Q: What are the two sequences?

A: The target is a nucleotidyltransferase domain-containing protein from Bdellovibrionales, possibly just one domain of it: MGLLRLSKNPVGFDPIVKAKGIVQSIPSKALIRSARIFGSAVSGNMTPDSDLDILLTFDNLNNLELVKNEIFYVIKVDIAIDWIFKIHDDYELNKDIGGVCFEAAHYGKDIL

The starting binder is a nanobody, numbered sequentially along its chain rather than by an antibody scheme: EVQLVESGGGLVQAGGSLRLSCVASGIIIKGHILAWYRQPPGNERDWVATIYRSLSGEADSVKGRFTVSRDNAKNTLYLQMNSLEPEDTATYYCWDAQEHIWGQGTLVTVSS

Predicted structure:
């Protein structure tokens, strides 16, 4: 889900480098267990209207909720981001089955 | 106008305790994301702990020894530091995420 505002994908930047920078700007980033970018940013099919797809995992719900709120209140970006937040154990259970966890695990890249 | 002011730093022997305070003026901190950071001599500023409502998180290096808390009636953020080690020597800063403001810092020196 986009947190603050959506914008067109700027032409001429590396989306993986951009996503790494955004994650590194999160104040409590040390609480993030893993971070994966996936979707069109990785497959090379980005258009000006494409979102960055970023999946973050956390050891527990406390850490998930804390970082999620930091992202909502603190992170200001000029590109649309579809954030997915998961408990790491849930991500591990689903990453080889299907859905967004499968896509992030098998077709994504680490950006932490 | 809007200020965060840290206090409570000083010289302490290893194994000792200190409580840092961060008093806010010009804003009401209730409901804000508040954090402690520290800057060891000659190093970058490192995240220590964050509090948001009933949620809190601490860096692994201080987990179990440091506790972040707040007293909304006093408009004050606290950091209780126990079992201090020489590696905890740093200038400690409080930060308000919504206001994007830092305090001036308070020096903690832990002697062996």
């Amino acid at each position: 889900m986009g947190l603050l505002r959506l914008s067109k994908n700027p032409v001429g930047f590396d989306p993986i480098v951009k996503a790494k920078g955004i994650v590194q700007s999160i104040p409590s980033k040390a609480l993030i267990r893993s971070a994966r970018i996936f979707g069109s940013a990785v497959s090379g099919n980005m258009t000006p209207d494409s979102d960055l797809d970023i999946l973050l995992t956390f050891d527990n719900l406390n850490n998930l909720e804390l970082v999620k709120n930091e992202i909502f209140y603190v992170i200001k970006v000029d590109i649309a981001i579809d954030w997915i937040f998961k408990i790491h154990d849930d991500y591990e259970l689903n990453k080889d089955i299907g859905g967004v966890c499968f896509e992030a695990a098998h077709y994504g890249k680490d950006i932490l | 106008e809007v200020q965060l002011v840290e206090s409570g730093g000083g010289l302490v022997q290893a194994g000792g305790s200190l409580r840092l305070s961060c008093v806010a003026s010009g804003i009401i901190i209730k409901g804000h994301i508040l954090a402690w950071y520290r800057q060891p001599p000659g190093n970058e500023r490192d995240w220590v702990a964050t509090i948001y409502r009933s949620l809190s998180g601490e860096a692994d290096s201080v987990k179990g020894r440091f506790t972040v808390s707040r007293d909304n009636a006093k408009n004050t953020l606290y950091l209780q530091m126990n079992s201090l080690e020489p590696e905890d020597t740093a200038t400690y800063y409080c930060w308000d995420a919504q206001e994007h403001i830092w305090g001036q810092g308070t020096l903690v020196t832990v002697s062996s």

Q: Where do they meet?

A: The target offers loop residues Pro27 and Ser28, and helical residues including Ala30, Leu31, Asn62, Glu65, Leu66, Asn69, Glu70 and Tyr73. The nanobody faces them with all three CDR loops and framework Trp47. All structures and binding outcomes here are computed, not measured.

Q: What does the binder edit Gly57→Glu do?

A: Predicted affinity is much lower. This CDR2 glycine only grazes the target's Leu31 and Leu66, and the variant has no reliable docked position. A charged side chain may fit poorly beside two leucines, or the loop may need glycine's flexibility.

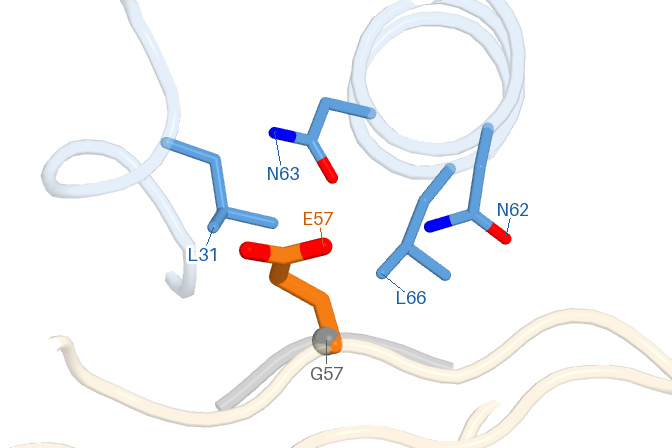
Gly57→Glu overlaid on the earlier pose near target Leu31 and Leu66, with the old side chain gray, the new one orange and target residues blue. Throughout, dashed lines are the polar contacts of just the one model drawn; the text counts only contacts that most of the models share.

Q: And Leu55→Val, in the same loop?

A: It is a far poorer predicted binder. Leucine rests against the target's Asn62, Glu65 and Leu66, while valine leaves the binding mode uncertain. Both are hydrophobic, but the shorter valine probably cannot span that patch.

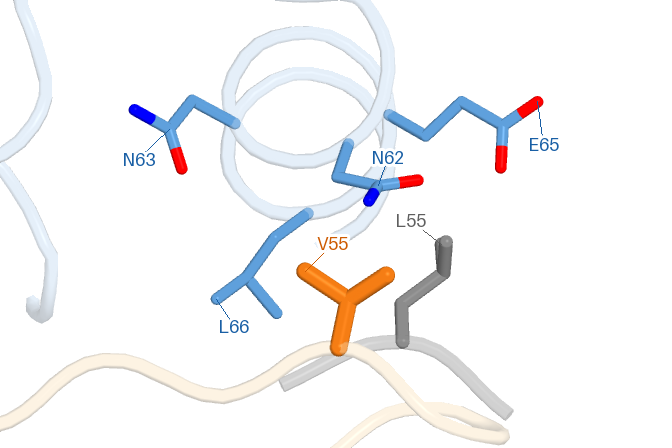
Leu55→Val beside target Asn62, Glu65 and Leu66.

Q: What about Thr50→Pro/Tyr52→Leu?

A: The pair comes out far behind in the prediction. In CDR2, Thr50 hydrogen-bonds to the target's Ser28 and touches Leu66, while Tyr52 hydrogen-bonds to Asn69 and lies against it and Tyr73. Both hydroxyls and a ring disappear, and no dependable complex emerges. Either edit could be responsible.

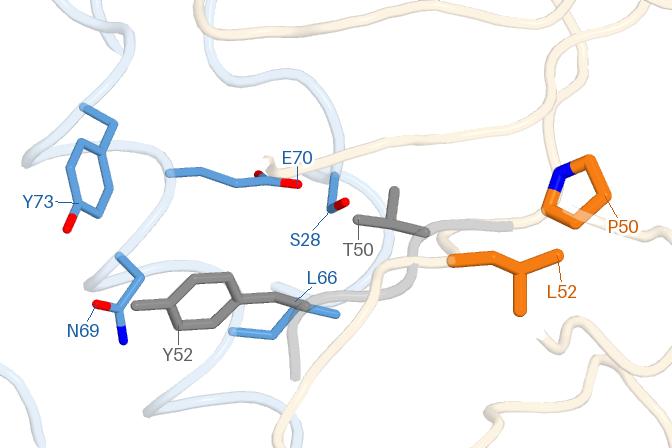
Thr50→Pro/Tyr52→Leu overlaid on the earlier pose near target Ser28, Leu66, Asn69 and Tyr73.

Q: How does Ser56→Thr fare?

A: Predicted affinity is essentially unchanged. This CDR2 residue hydrogen-bonds to the target's Asn62 through its backbone, which threonine does equally well.

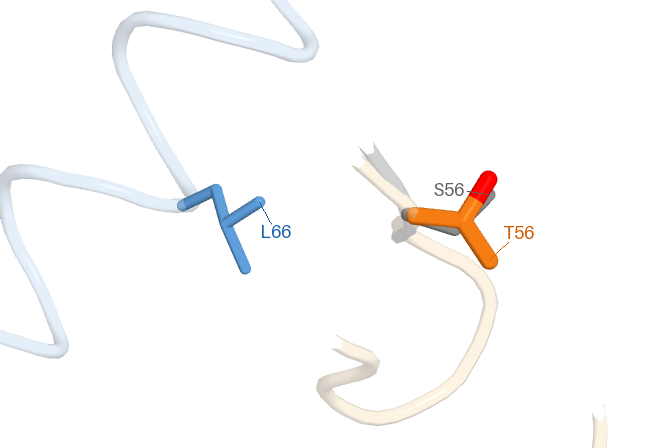
Ser56→Thr near target Leu66.

Q: And Ser56→Arg?

A: The predicted effect is neutral. The backbone bond to the target's Asn62 survives even this long, charged replacement, suggesting that the side chain contributes little. The starting design remains the reference, the best so far against which edits are judged.

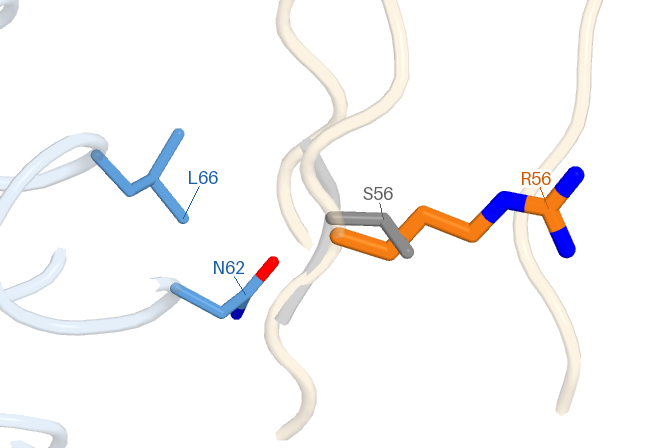
Ser56→Arg near target Asn62 and Leu66.

Q: What happens with Tyr52→Lys/Ala97→Thr?

A: The predicted effect is strongly negative. Tyr52 had engaged the target's Asn69 and Tyr73, and Ala97 in CDR3 had brushed Val74; the variant cannot be placed with confidence. Losing the ring or crowding position 97 could each explain it.

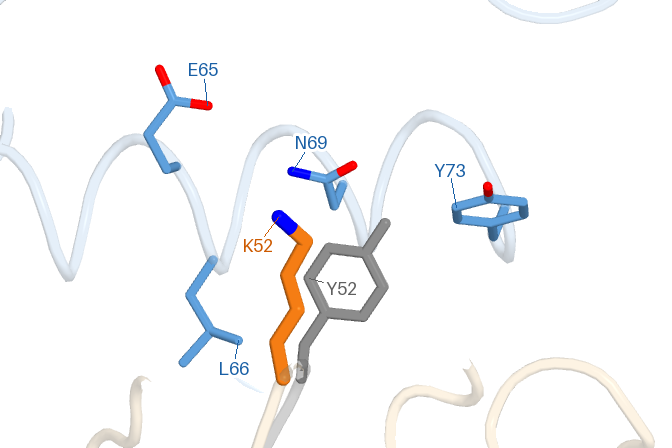
Tyr52→Lys overlaid on the earlier pose near target Asn69 and Tyr73.

Q: What about Ile29→Leu/Glu99→Leu?

A: Predicted affinity is higher, and this becomes the reference. Neither position, in CDR1 and CDR3 respectively, touches the target consistently before or after. The binder's Tyr52 even loses its hydrogen bond to the target's Asn69. The contacts do not explain the gain, and neither edit can be credited alone.

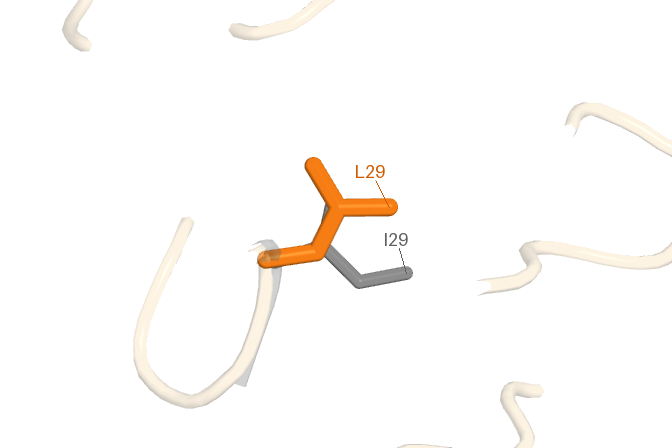
Ile29→Leu, with no target residue near enough to draw.

Q: What does Thr50→Ala do?

A: It comes out well behind in the prediction, with no trustworthy pose. Alanine lacks the hydroxyl to bond with the target's Ser28 and has less bulk to set against Leu66. Losing one or both probably explains the drop.

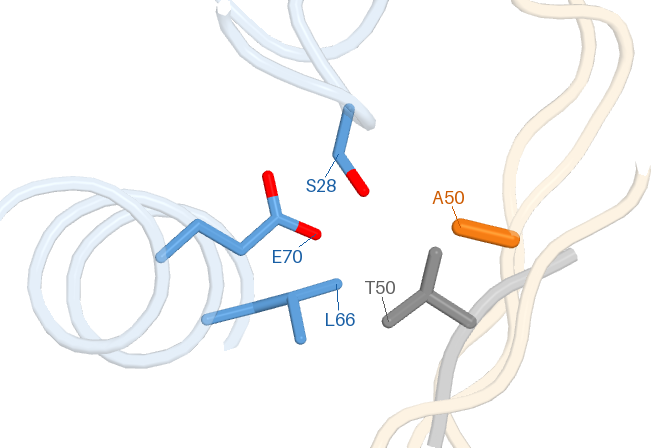
Thr50→Ala near target Ser28 and Leu66.

Q: And Ile33→Thr?

A: This is a much poorer predicted binder. Ile33 in CDR1 nestles against the target's Asn69, Glu70 and Tyr73, and with threonine the docking becomes uncertain. A smaller, more polar side chain likely covers that helix face less well.

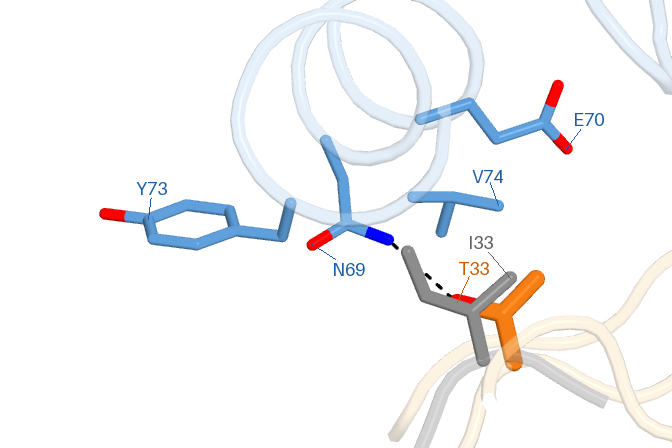
Ile33→Thr facing target Asn69, Glu70 and Tyr73.

Q: How about Ser56→Arg/His100→Thr?

A: Predicted affinity is far lower. The reference has the backbone bond from Ser56 to the target's Asn62 and a light touch from His100 in CDR3 on Val74; the variant has no reliable arrangement. Arginine was tolerated in the starting design, so suspicion falls on His100→Thr, though this step does not isolate it.

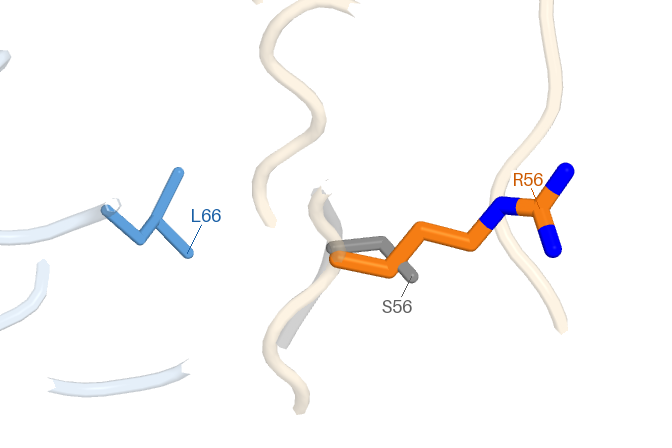
Ser56→Arg overlaid on the earlier pose near target Leu66.

Q: And His100→Tyr by itself?

A: The predicted effect is sharply negative, and the complex is no longer confidently modelled. Histidine's glancing contact with the target's Val74 hardly explains so large a loss. It may instead help shape CDR3 in a way that neither tyrosine nor threonine reproduces.

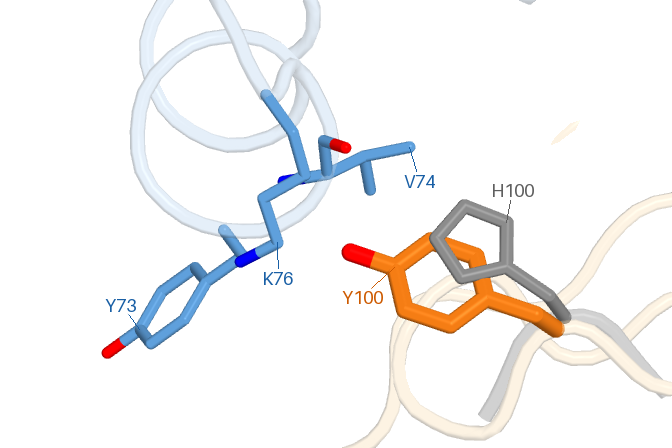
His100→Tyr overlaid on the earlier pose near target Tyr73, Val74 and Lys76.

Q: What does Ser56→Tyr/Ala97→Tyr give?

A: A far poorer predicted binder, without a settled binding mode. In the reference, Ser56 bonds to the target's Asn62 and Ala97 now sits against Val74. Both variants enlarging Ala97 fare badly, which suggests limited room, but each carries a second edit.

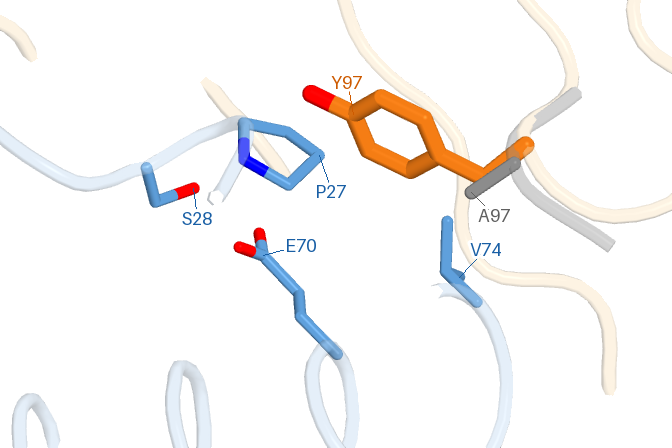
Ala97→Tyr near target Pro27, Ser28, Glu70 and Val74.

Q: What about Tyr52→Phe/Glu58→Tyr?

A: The pair comes out ahead in the prediction and becomes the reference. Tyr52, no longer hydrogen-bonded, was resting on the target's Asn69; phenylalanine contacts both Asn69 and Tyr73. CDR2 position 58 only skims the target's Leu31 either way. Better ring contact may help, as may removing a charge near leucine, but the two cannot be separated.

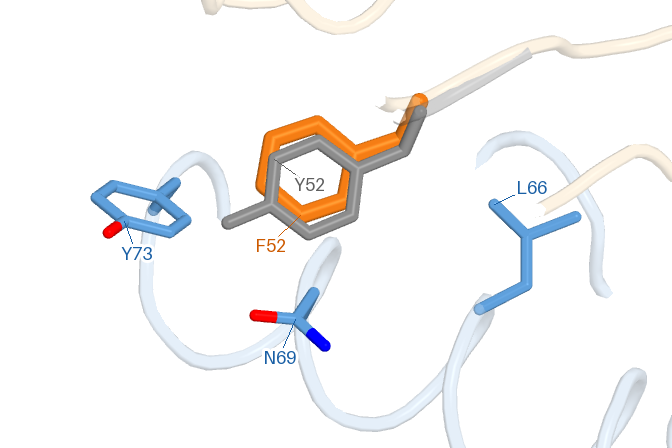
Tyr52→Phe beside target Leu66, Asn69 and Tyr73.

Q: And Ser56→Thr/Tyr58→Phe?

A: It comes out level in the prediction, so the reference stays. The backbone bond to the target's Asn62 and the faint contact with Leu31 both persist. The hydroxyl of Tyr58 appears dispensable.

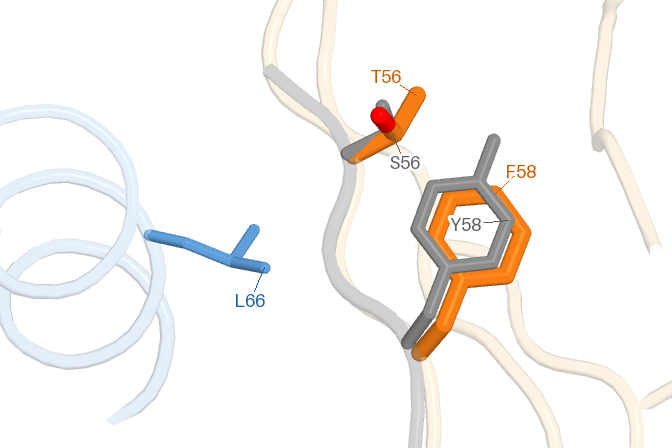
Ser56→Thr/Tyr58→Phe near target Leu66.

Q: How does Gln98→Met fare?

A: Predicted affinity is higher, and the edit is carried forward. This CDR3 position lies against the target's Tyr73 before and after. Methionine's flexible, nonpolar side chain probably suits the aromatic ring better than glutamine's polar amide does.

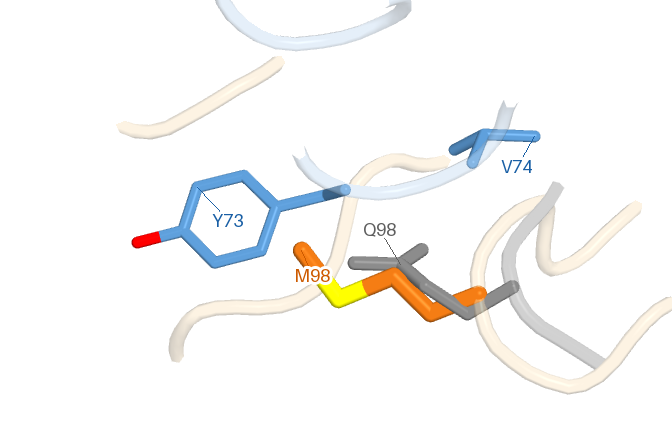
Gln98→Met beside target Tyr73 and Val74.

Q: What about Arg53→Lys/Ser56→Thr?

A: Predicted affinity is about the same, and neither edit is kept. Arg53 in CDR2 just reaches the target's Tyr73, whereas lysine makes no lasting contact; Thr56 keeps the backbone bond to Asn62. The arginine's touch seems to matter little.

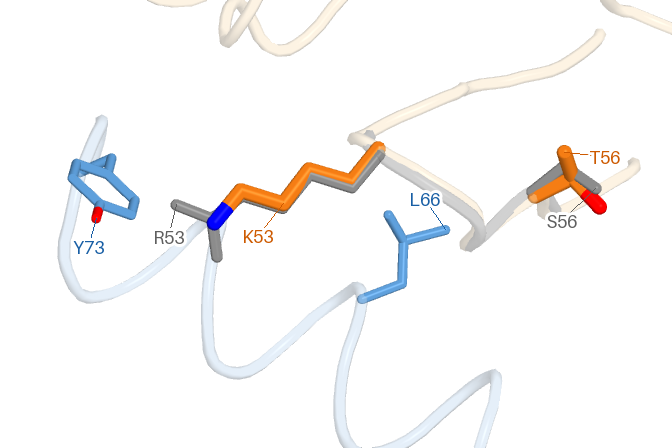
Arg53→Lys/Ser56→Thr near target Leu66 and Tyr73.

Q: Which design is best overall?

A: The one carrying Ile29→Leu/Tyr52→Phe/Glu58→Tyr/Gln98→Met/Glu99→Leu. It is a far better predicted binder than the start, with a confidently modelled interface: EVQLVESGGGLVQAGGSLRLSCVASGIILKGHILAWYRQPPGNERDWVATIFRSLSGYADSVKGRFTVSRDNAKNTLYLQMNSLEPEDTATYYCWDAMLHIWGQGTLVTVSS

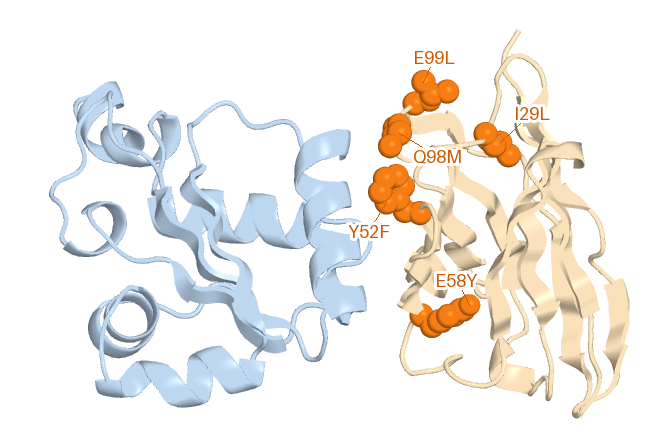
The final complex, with the target pale blue, the binder pale orange and side chains that differ from the start as orange spheres.

Q: What does this target want from a binder?

A: The predictions favor nonpolar side chains around the target's Tyr73: the binder's Ile33, Met98 and an aromatic ring at 52, which needs no hydroxyl. They also favor Leu55 across the target's Asn62, Glu65 and Leu66, and Thr50 bonding to Ser28. Binder Trp47 covers the target's Ser28, Ala30 and Leu31, and Trp95 meets Pro27, though neither tryptophan is varied. Position 56 binds through its backbone and accepts serine, threonine or, in the starting design, arginine.

They disfavor shrinking the binder's Ile33, Thr50 or Leu55, putting glutamate at 57 and replacing His100. Less certainly, since the evidence comes from paired edits, they argue against removing the ring at 52 or enlarging Ala97 beside the target's Val74.